Biochemist: The binder covers a patch of strands, loops and helix on TsaE, a tRNA threonylcarbamoyladenosine biosynthesis protein from Bacillota.

The target sequence is MKKHTLTLETNSHQETQALAFKLGNILDKGVLITLEGELAAGKTTFTQGLAKGLGVKAIVNSPTFVIMKEYEGRLPLIHIDAYRLEGITQDLGFEDYLDNQHVIMIEWSDYLPSLNSYDRQHIKIQTLENDRRLITLHFDSDLIEKLKELL

The starting minibinder is SPRRRREIQRRIFSALVRHKFKGEDPREVEAVIEKHVPRLMELPVEDRFEVLDGSGSIRDFDRRAEAALRRAQ

Predicted structure:
Amino acid sequence: MKKHTLTLETNSHQETQALAFKLGNILDKGVLITLEGELAAGKTTFTQGLAKGLGVKAIVNSPTFVIMKEYEGRLPLIHIDAYRLEGITQDLGFEDYLDNQHVIMIEWSDYLPSLNSYDRQHIKIQTLENDRRLITLHFDSDLIEKLKELL
Amino acid sequence: SPRRRREIQRRIFSALVRHKFKGEDPREVEAVIEKHVPRLMELPVEDRFEVLDGSGSIRDFDRRAEAALRRAQ
Repeated sequence: MKKHTLTLETNSHQETQALAFKLGNILDKGVLITLEGELAAGKTTFTQGLAKGLGVKAIVNSPTFVIMKEYEGRLPLIHIDAYRLEGITQDLGFEDYLDNQHVIMIEWSDYLPSLNSYDRQHIKIQTLENDRRLITLHFDSDLIEKLKELL
Repeated sequence: SPRRRREIQRRIFSALVRHKFKGEDPREVEAVIEKHVPRLMELPVEDRFEVLDGSGSIRDFDRRAEAALRRAQ
């Protein structure tokens, strides 16, 4: 699928969550989403917004300690934090969820370079001053167009 | 599926053990994984990660795993 880049600024955690909520609402099939950003950039804030947009009722917390959590929603959400996986090269079986039925969100995806070979929707969050963020989306063109309609 | 999720979580935990003890004898590390990890996966997640995150060698991990599993009986 052809990828397009959309760059947005948000001025608060609430705006970051609202953007992610809109993305969650337009997803209609399973997808691999990879999320890059430095510590405290708002990766889990974004994931919480996405989960709400998917209709997830449970509280979504960072899975840094447990690595992977699964949530029920309009599409099931697999939330992975790869922070502890740096340097691990073994097949962990994540690709079993690449089945068009699961939304897979992977934080710290740089630590899993094998993911670069998969068709994925990539998000980069960069900290600006205060609570401002620069959010760069490298998504399929049809997903970008759907998201733009809500902005 | 629940079965698939459990298998992935077991693979992750085993990989973390291998990575932490990568400087030790791989045969000893694998033996300790085989001995404990299936039962450790039955513990609350916080308890099995307390076993993993403790200090020391693979032998210290072995002892912590035995203690944790004994407490859970």

Structural biologist: Binder helices 1 and 3 lie across that patch, which mixes hydrophobic and charged side chains. All structures and outcomes here are computed, not measured. Mutations are always in the binder, and each variant is compared with the parent sequence, the best so far.

Biochemist: Arg5, in helix 1, touches target Met68 and pairs with Glu70. Arg18 grazes target Gln90, and Arg48 has no steady partner. What about p.Arg5Ala, p.Arg18Glu and p.Arg48Gln?

Structural biologist: This variant ranks higher and becomes the parent sequence. The salt bridge goes, but Glu18 hydrogen-bonds to target Gln90, which Ala15 now touches too. Shedding positive charge may also help.

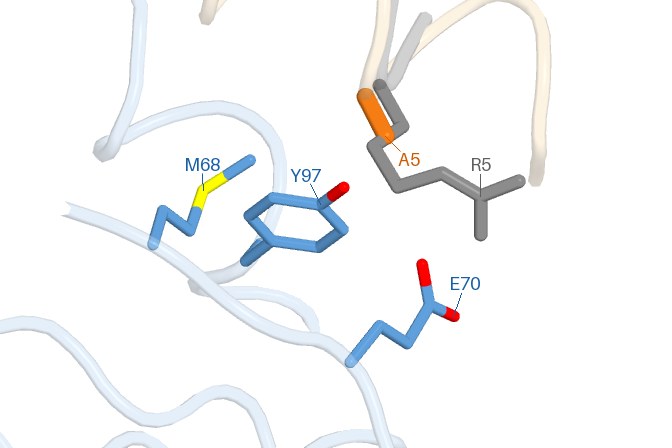
The p.Arg5Ala site near target Met68, Glu70 and Tyr97, with the old side chain gray, the new orange and target residues blue. Only one of the repeated predictions is pictured each time, with dashes for its possible hydrogen bonds; the discussion ignores those that don't recur across predictions.

Biochemist: Ala15 touches target Ile88 and Gln90, Leu16 target Arg84, and Phe49, in helix 3, target Phe65, Ile67 and Arg84. And p.Ala15Val, p.Leu16Glu and p.Phe49Leu?

Structural biologist: They are predicted to impair binding severely, leaving no reliable placement. A charge among hydrophobic neighbors at 16 may be costly.

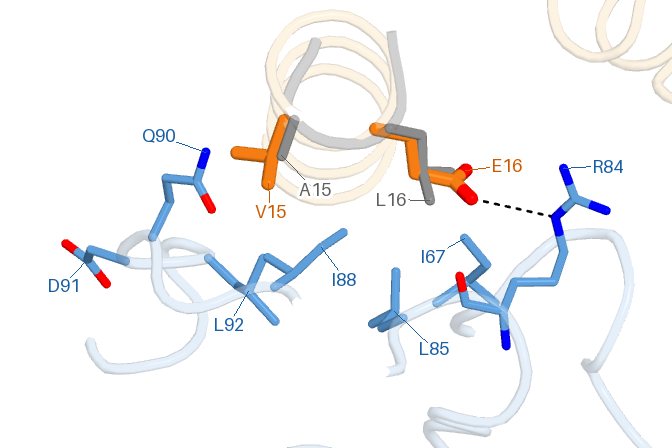
Mutations p.Ala15Val and p.Leu16Glu near target Arg84 and Ile88.

Biochemist: Ile12 rests against target Ile67, Leu92 and Phe94. What does p.Ile12Thr do?

Structural biologist: The ranking hardly moves, so the parent sequence stays. Thr12 keeps only target Ile67, while Leu16 gains target Ile67 and Leu85, perhaps compensating.

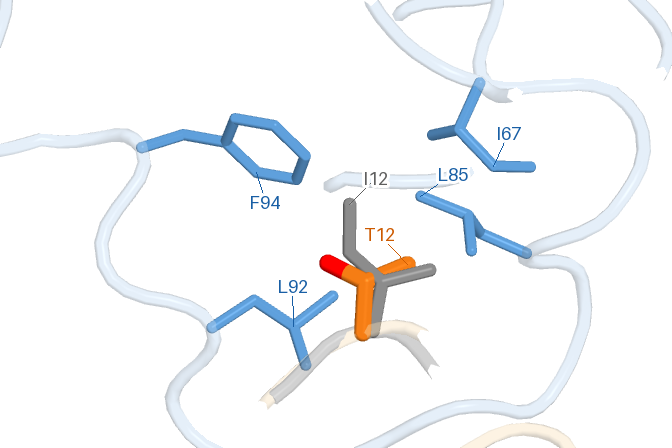
Mutation p.Ile12Thr near target Ile67, Leu92 and Phe94.

Biochemist: Gln9 lies on target Met68. Suppose p.Gln9Leu comes with p.Leu16Phe and p.Phe49Asp, both beside target Arg84?

Structural biologist: That ranks far lower, with no trustworthy complex. Aspartate may suit the neighboring target Phe65 and Ile67 poorly, though its effect isn't isolated.

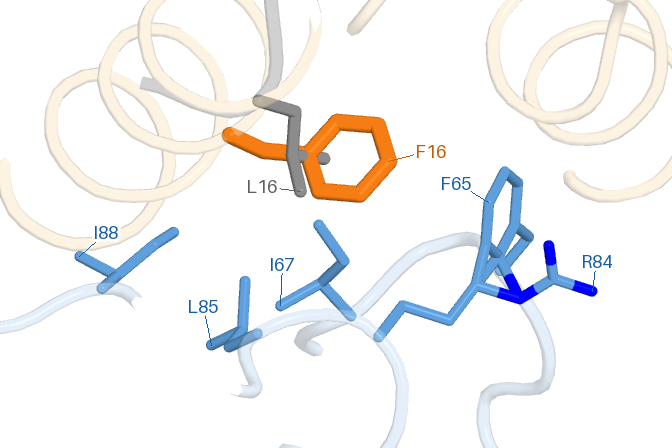
Mutation p.Leu16Phe near target Ile67 and Arg84.

Biochemist: How about p.Leu16Lys, p.Glu18Lys and p.Val45Ala, whose original residues contact target Arg84, Gln90 and Val66, respectively?

Structural biologist: The variant is predicted to bind much worse, and its position is uncertain. Lys16 could repel target Arg84, and alanine offers less packing surface.

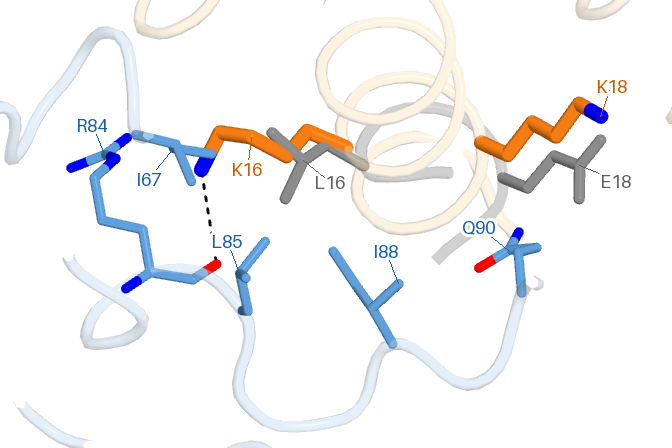
Mutations p.Leu16Lys and p.Glu18Lys near target Arg84 and Gln90.

Biochemist: Take p.Leu16Met and p.Phe49Lys, again beside target Arg84, plus p.Ser55Ala, in a loop without steady target contact.

Structural biologist: The trio is predicted to improve binding and is carried forward. Met16 reaches target Phe65 and Ile67, while Phe13, Gln48, Lys49 and Leu52 also meet that phenylalanine. Enclosing its ring plausibly explains the gain.

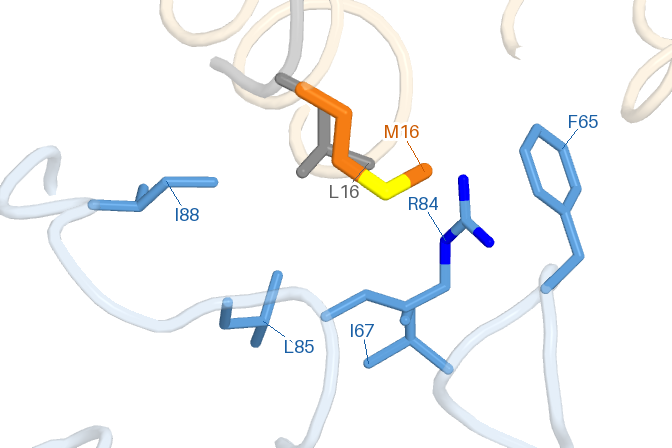
Mutation p.Leu16Met near target Phe65, Ile67 and Arg84.

Biochemist: Arg4 bonds to the backbone of target Asp96, Ala5 bonds to target Tyr97, and Ile8 nestles among target Met68, Gly93, Phe94 and Tyr97. What of p.Arg4Gln, p.Ala5Phe and p.Ile8Phe?

Structural biologist: They rank far lower. Both rings add contacts, Phe8 reaching target Ile80 and Leu92, but the Asp96 bond disappears. The extra bulk may fit poorly.

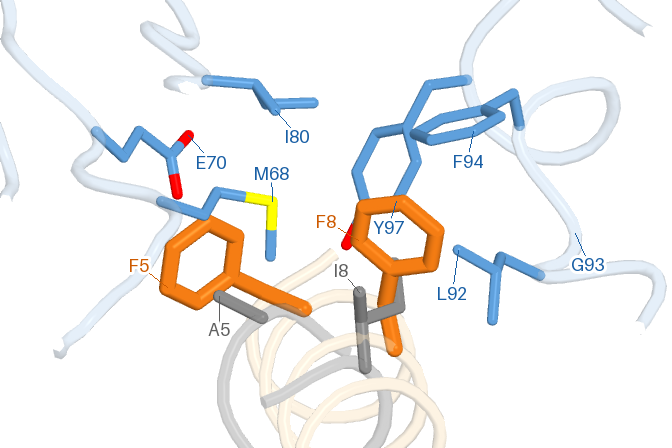
Mutations p.Ile8Phe and p.Ala5Phe near target Met68, Phe94 and Tyr97.

Biochemist: Pro2 brushes target Glu70, Arg11 leans on target Leu92, and Glu18 bonds to target Gln90. What happens with p.Pro2Lys, p.Arg11Val and p.Glu18Leu?

Structural biologist: Predicted binding is worse. Val11 retains target Leu92, but leucine cannot make the Gln90 hydrogen bond, and Arg4 loses target Asp96 and Tyr97. Those losses are likely causes.

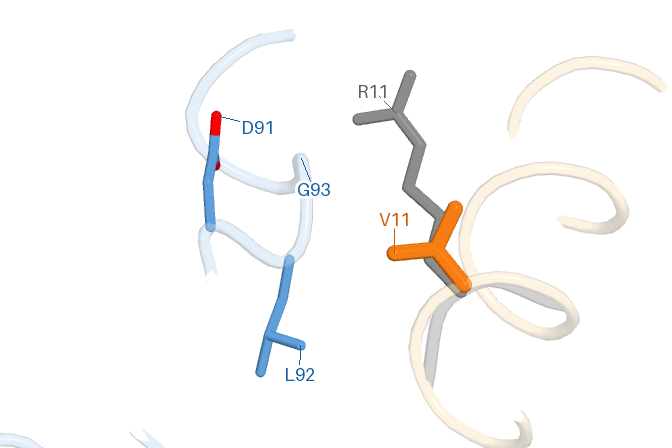
Mutation p.Arg11Val near target Asp91 and Leu92.

Biochemist: Gln9 now bonds to the backbone of target Met68, Ile12 still meets target Ile67, Leu92 and Phe94, and binder Leu69, in helix 4, has no steady partner. And p.Gln9His, p.Ile12Thr and p.Leu69Ile?

Structural biologist: These rank higher, giving a new parent sequence. His9 settles on target Val66, and Thr12 keeps target Ile67 and Leu92. Threonine alone was neutral earlier, so histidine may contribute, although Lys49 now sits near the like-charged target Arg84.

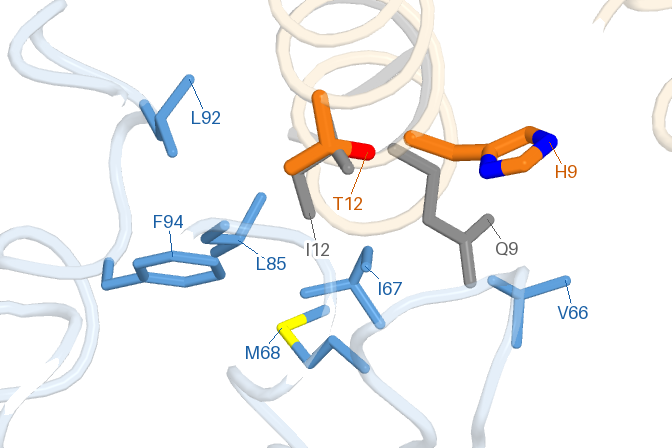
Mutations p.Ile12Thr and p.Gln9His near target Val66, Ile67 and Leu92.

Biochemist: Ile8 occupies its pocket by target Phe94, Phe13 touches target Phe65, and Val45 target Phe65 and Val66. What about p.Ile8Trp, p.Phe13Glu and p.Val45Leu?

Structural biologist: The variant ranks far lower and has no dependable orientation. Tryptophan may overfill the pocket, and glutamate puts charge against a hydrophobic ring.

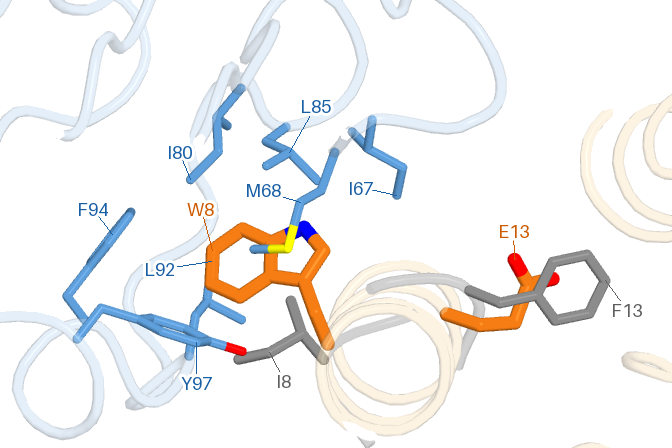
Mutations p.Ile8Trp and p.Phe13Glu, with target Ile67, Met68 and Phe94.

Biochemist: Consider p.Ile8Phe in that pocket, with p.Arg11Gly and p.Lys49Met, where the old residues touch target Leu92 and Phe65.

Structural biologist: Predicted binding suffers badly, and no convincing complex emerges. Glycine removes packing and could loosen helix 1, while phenylalanine may crowd the pocket.

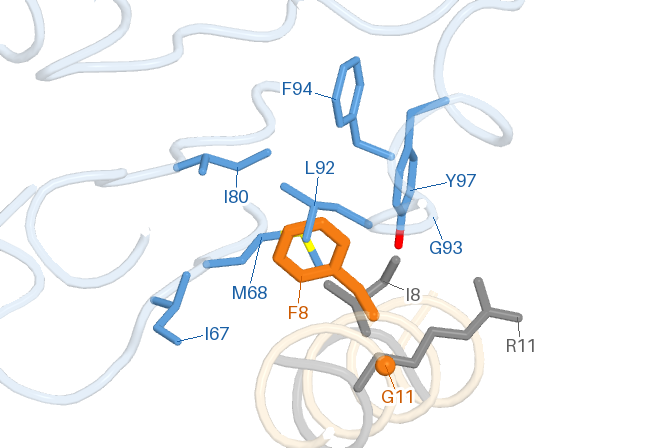
Mutations p.Ile8Phe and p.Arg11Gly near target Leu92 and Phe94.

Biochemist: Ser1's backbone bonds to target Glu70, with Arg11 on target Leu92 and Phe13 on target Phe65. How do p.Ser1His, p.Arg11Met and p.Phe13Val fare?

Structural biologist: They rank lower. Met11 and Val13 keep those partners, but the Glu70 bond goes, and Arg4 trades its backbone bond to target Asp96 for a salt bridge. Valine probably covers Phe65 less well.

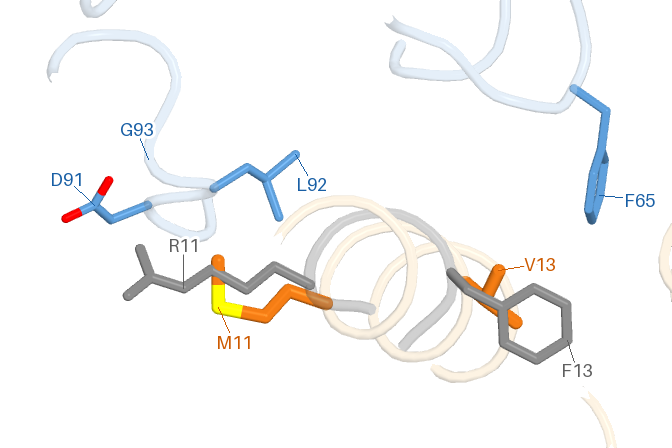
Mutations p.Arg11Met and p.Phe13Val near target Leu92 and Phe65.

Biochemist: Arg4 holds target Asp96 and Tyr97, Phe13 target Phe65, and Ala15 target Ile88. What follows from p.Arg4Met, p.Phe13Tyr and p.Ala15Asp?

Structural biologist: They are predicted to impair binding greatly, with the docking left unresolved. Methionine lacks arginine's hydrogen-bond donors, and aspartate probably suits target Ile88 poorly.

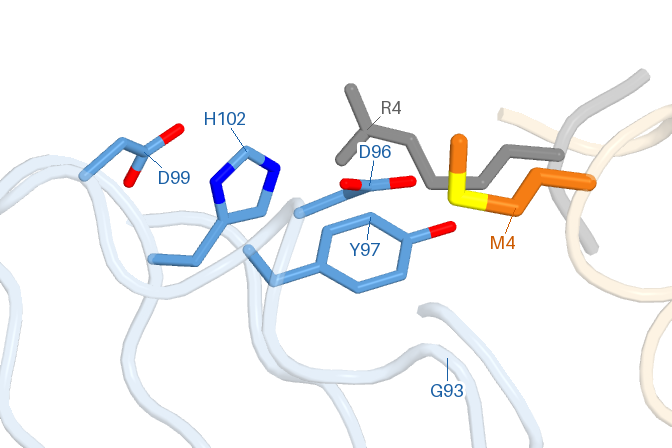
Mutation p.Arg4Met near target Asp96 and Tyr97.

Biochemist: And p.Ala15Val alone, where alanine meets target Ile88?

Structural biologist: It ranks lower. Valine adds target Gln90 and Leu92, but Glu18 loses its Gln90 bond. The branched side chain may displace that loop, and it is also less favorable in a helix.

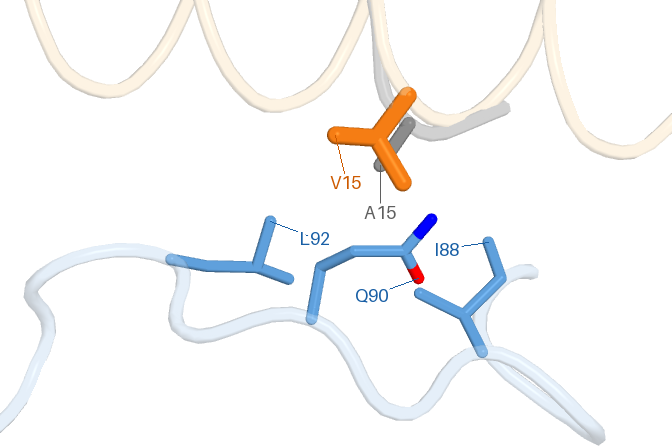
Mutation p.Ala15Val near target Ile88, Gln90 and Leu92.

Biochemist: Thr12 touches target Ile67 and Leu92, Met16 target Phe65, Ile67 and Arg84, and Lys49 target Phe65. What about the reversions p.Thr12Ile and p.Met16Leu, with p.Lys49Tyr?

Structural biologist: This variant is predicted to bind far worse. Ile12 regains target Phe94, and Tyr49 meets target Phe65 and Arg84. However, Leu16 and Phe13 both miss Phe65, and His9 leaves target Val66, suggesting that this loop is held less well.

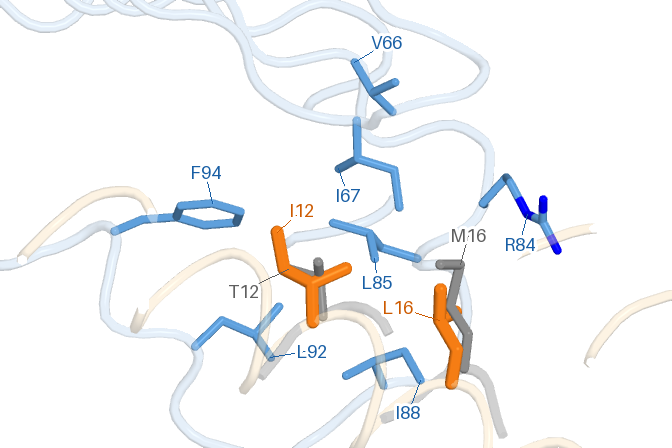
Mutations p.Thr12Ile and p.Met16Leu near target Ile67, Arg84 and Leu92.

Biochemist: Asp53, in helix 3, pairs with target Arg84, Lys49 lies on target Phe65, and Ile8 against target Phe94. And p.Ile8Met, p.Lys49Leu and p.Asp53Asn?

Structural biologist: They rank much lower, without a credible binding mode. Neutral asparagine cannot keep the salt bridge, which is one possible cause.

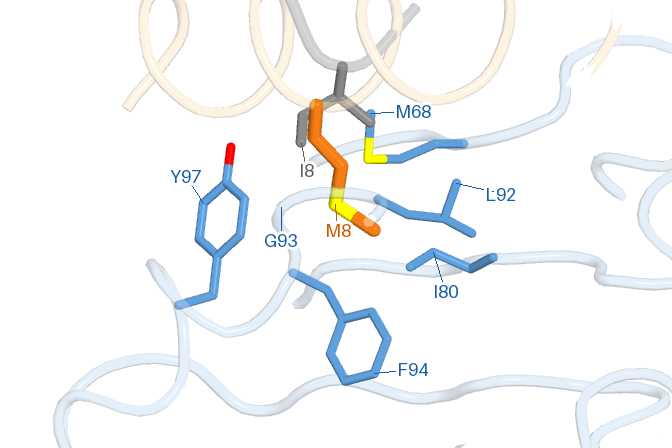
Mutation p.Ile8Met near target Met68, Phe94 and Tyr97.

Biochemist: Ala5 skims target Met68, Glu70 and Tyr97, Arg11 contacts target Leu92, and Asp53 target Arg84. What of p.Ala5Leu, p.Arg11Lys and p.Asp53Glu?

Structural biologist: The ranking drops. Leu5 presses on target Met68 and Glu70, and Lys11 and Glu53 keep their partners. Gln48 leaves target Phe65, but the contacts offer no clear explanation.

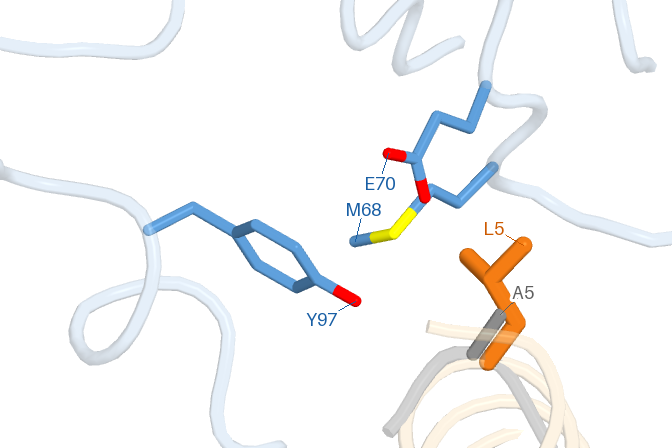
Mutation p.Ala5Leu near target Met68, Glu70 and Tyr97.

Biochemist: How about p.Arg4Gln, p.Ala15Leu and p.Lys49His, replacing residues that contact target Asp96, Ile88 and Phe65, respectively?

Structural biologist: Predicted binding is much worse. His49 hydrogen-bonds to target Arg84 and the Phe65 backbone, and Leu15 adds target Gln90. Yet Gln4 loses the Asp96 bond, and Phe13 and Met16 leave Phe65, which may outweigh those gains.

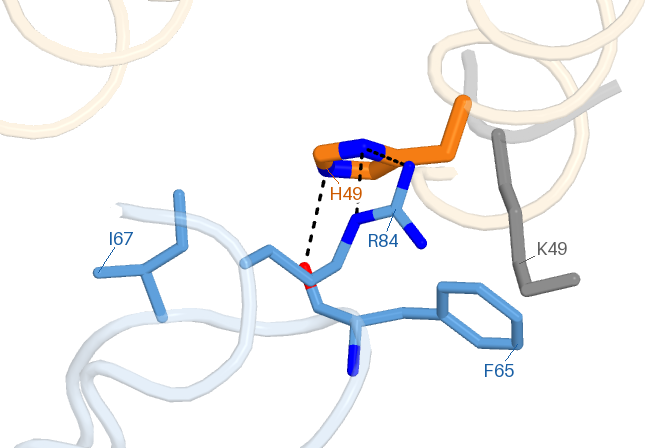
Mutation p.Lys49His near target Phe65, Ile67 and Arg84.

Biochemist: Leu52, in helix 3, touches target Phe65. What does p.Leu52Phe do?

Structural biologist: It is predicted to improve binding and is kept. Phe52 stays against that ring, Arg11 forms a salt bridge with target Asp91, and Met16 gains target Leu85 and Ile88. Aromatic packing may seat the whole binder better.

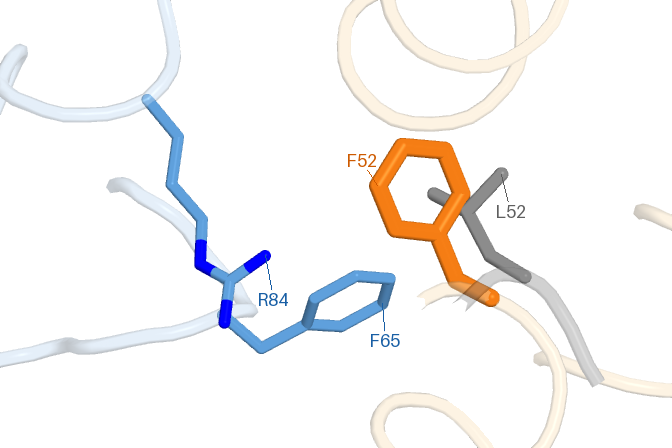
Mutation p.Leu52Phe near target Phe65 and Arg84.

Biochemist: Which design is best overall?

Structural biologist: That last variant, which ranks far above the start and has a confidently predicted interface. Its sequence is SPRRAREIHRRTFSAMVEHKFKGEDPREVEAVIEKHVPRLMELPVEDQKEVFDGAGSIRDFDRRAEAAIRRAQ

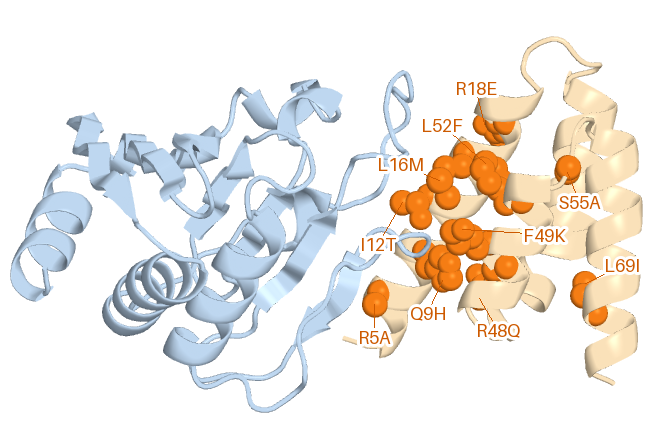
The final complex, with the target pale blue, the binder pale orange and side chains that differ from the start as orange spheres.

Biochemist: So what does this target want from a binder?

Structural biologist: The predictions favor enclosing target Phe65 with aromatic Phe13 and Phe52 and flexible Met16, supported by Gln48 and Lys49. They also favor medium-sized Ile8 in the pocket by target Phe94, small Ala15 against target Ile88, and His9 and Val45 on target Val66. Position 12 tolerates threonine or isoleucine. Around this core, Arg4, Arg11, Glu18 and Asp53 make polar links to target Asp96, Asp91, Gln90 and Arg84, respectively.

The predictions disfavor variants with large rings at 8, bigger side chains at 15, charge at 13 or 16, or replacements for Arg4 or Arg11. Most of those lessons are tentative because mutations came together. The clearest, from single mutations, favor phenylalanine over leucine at 52 and alanine over valine at 15.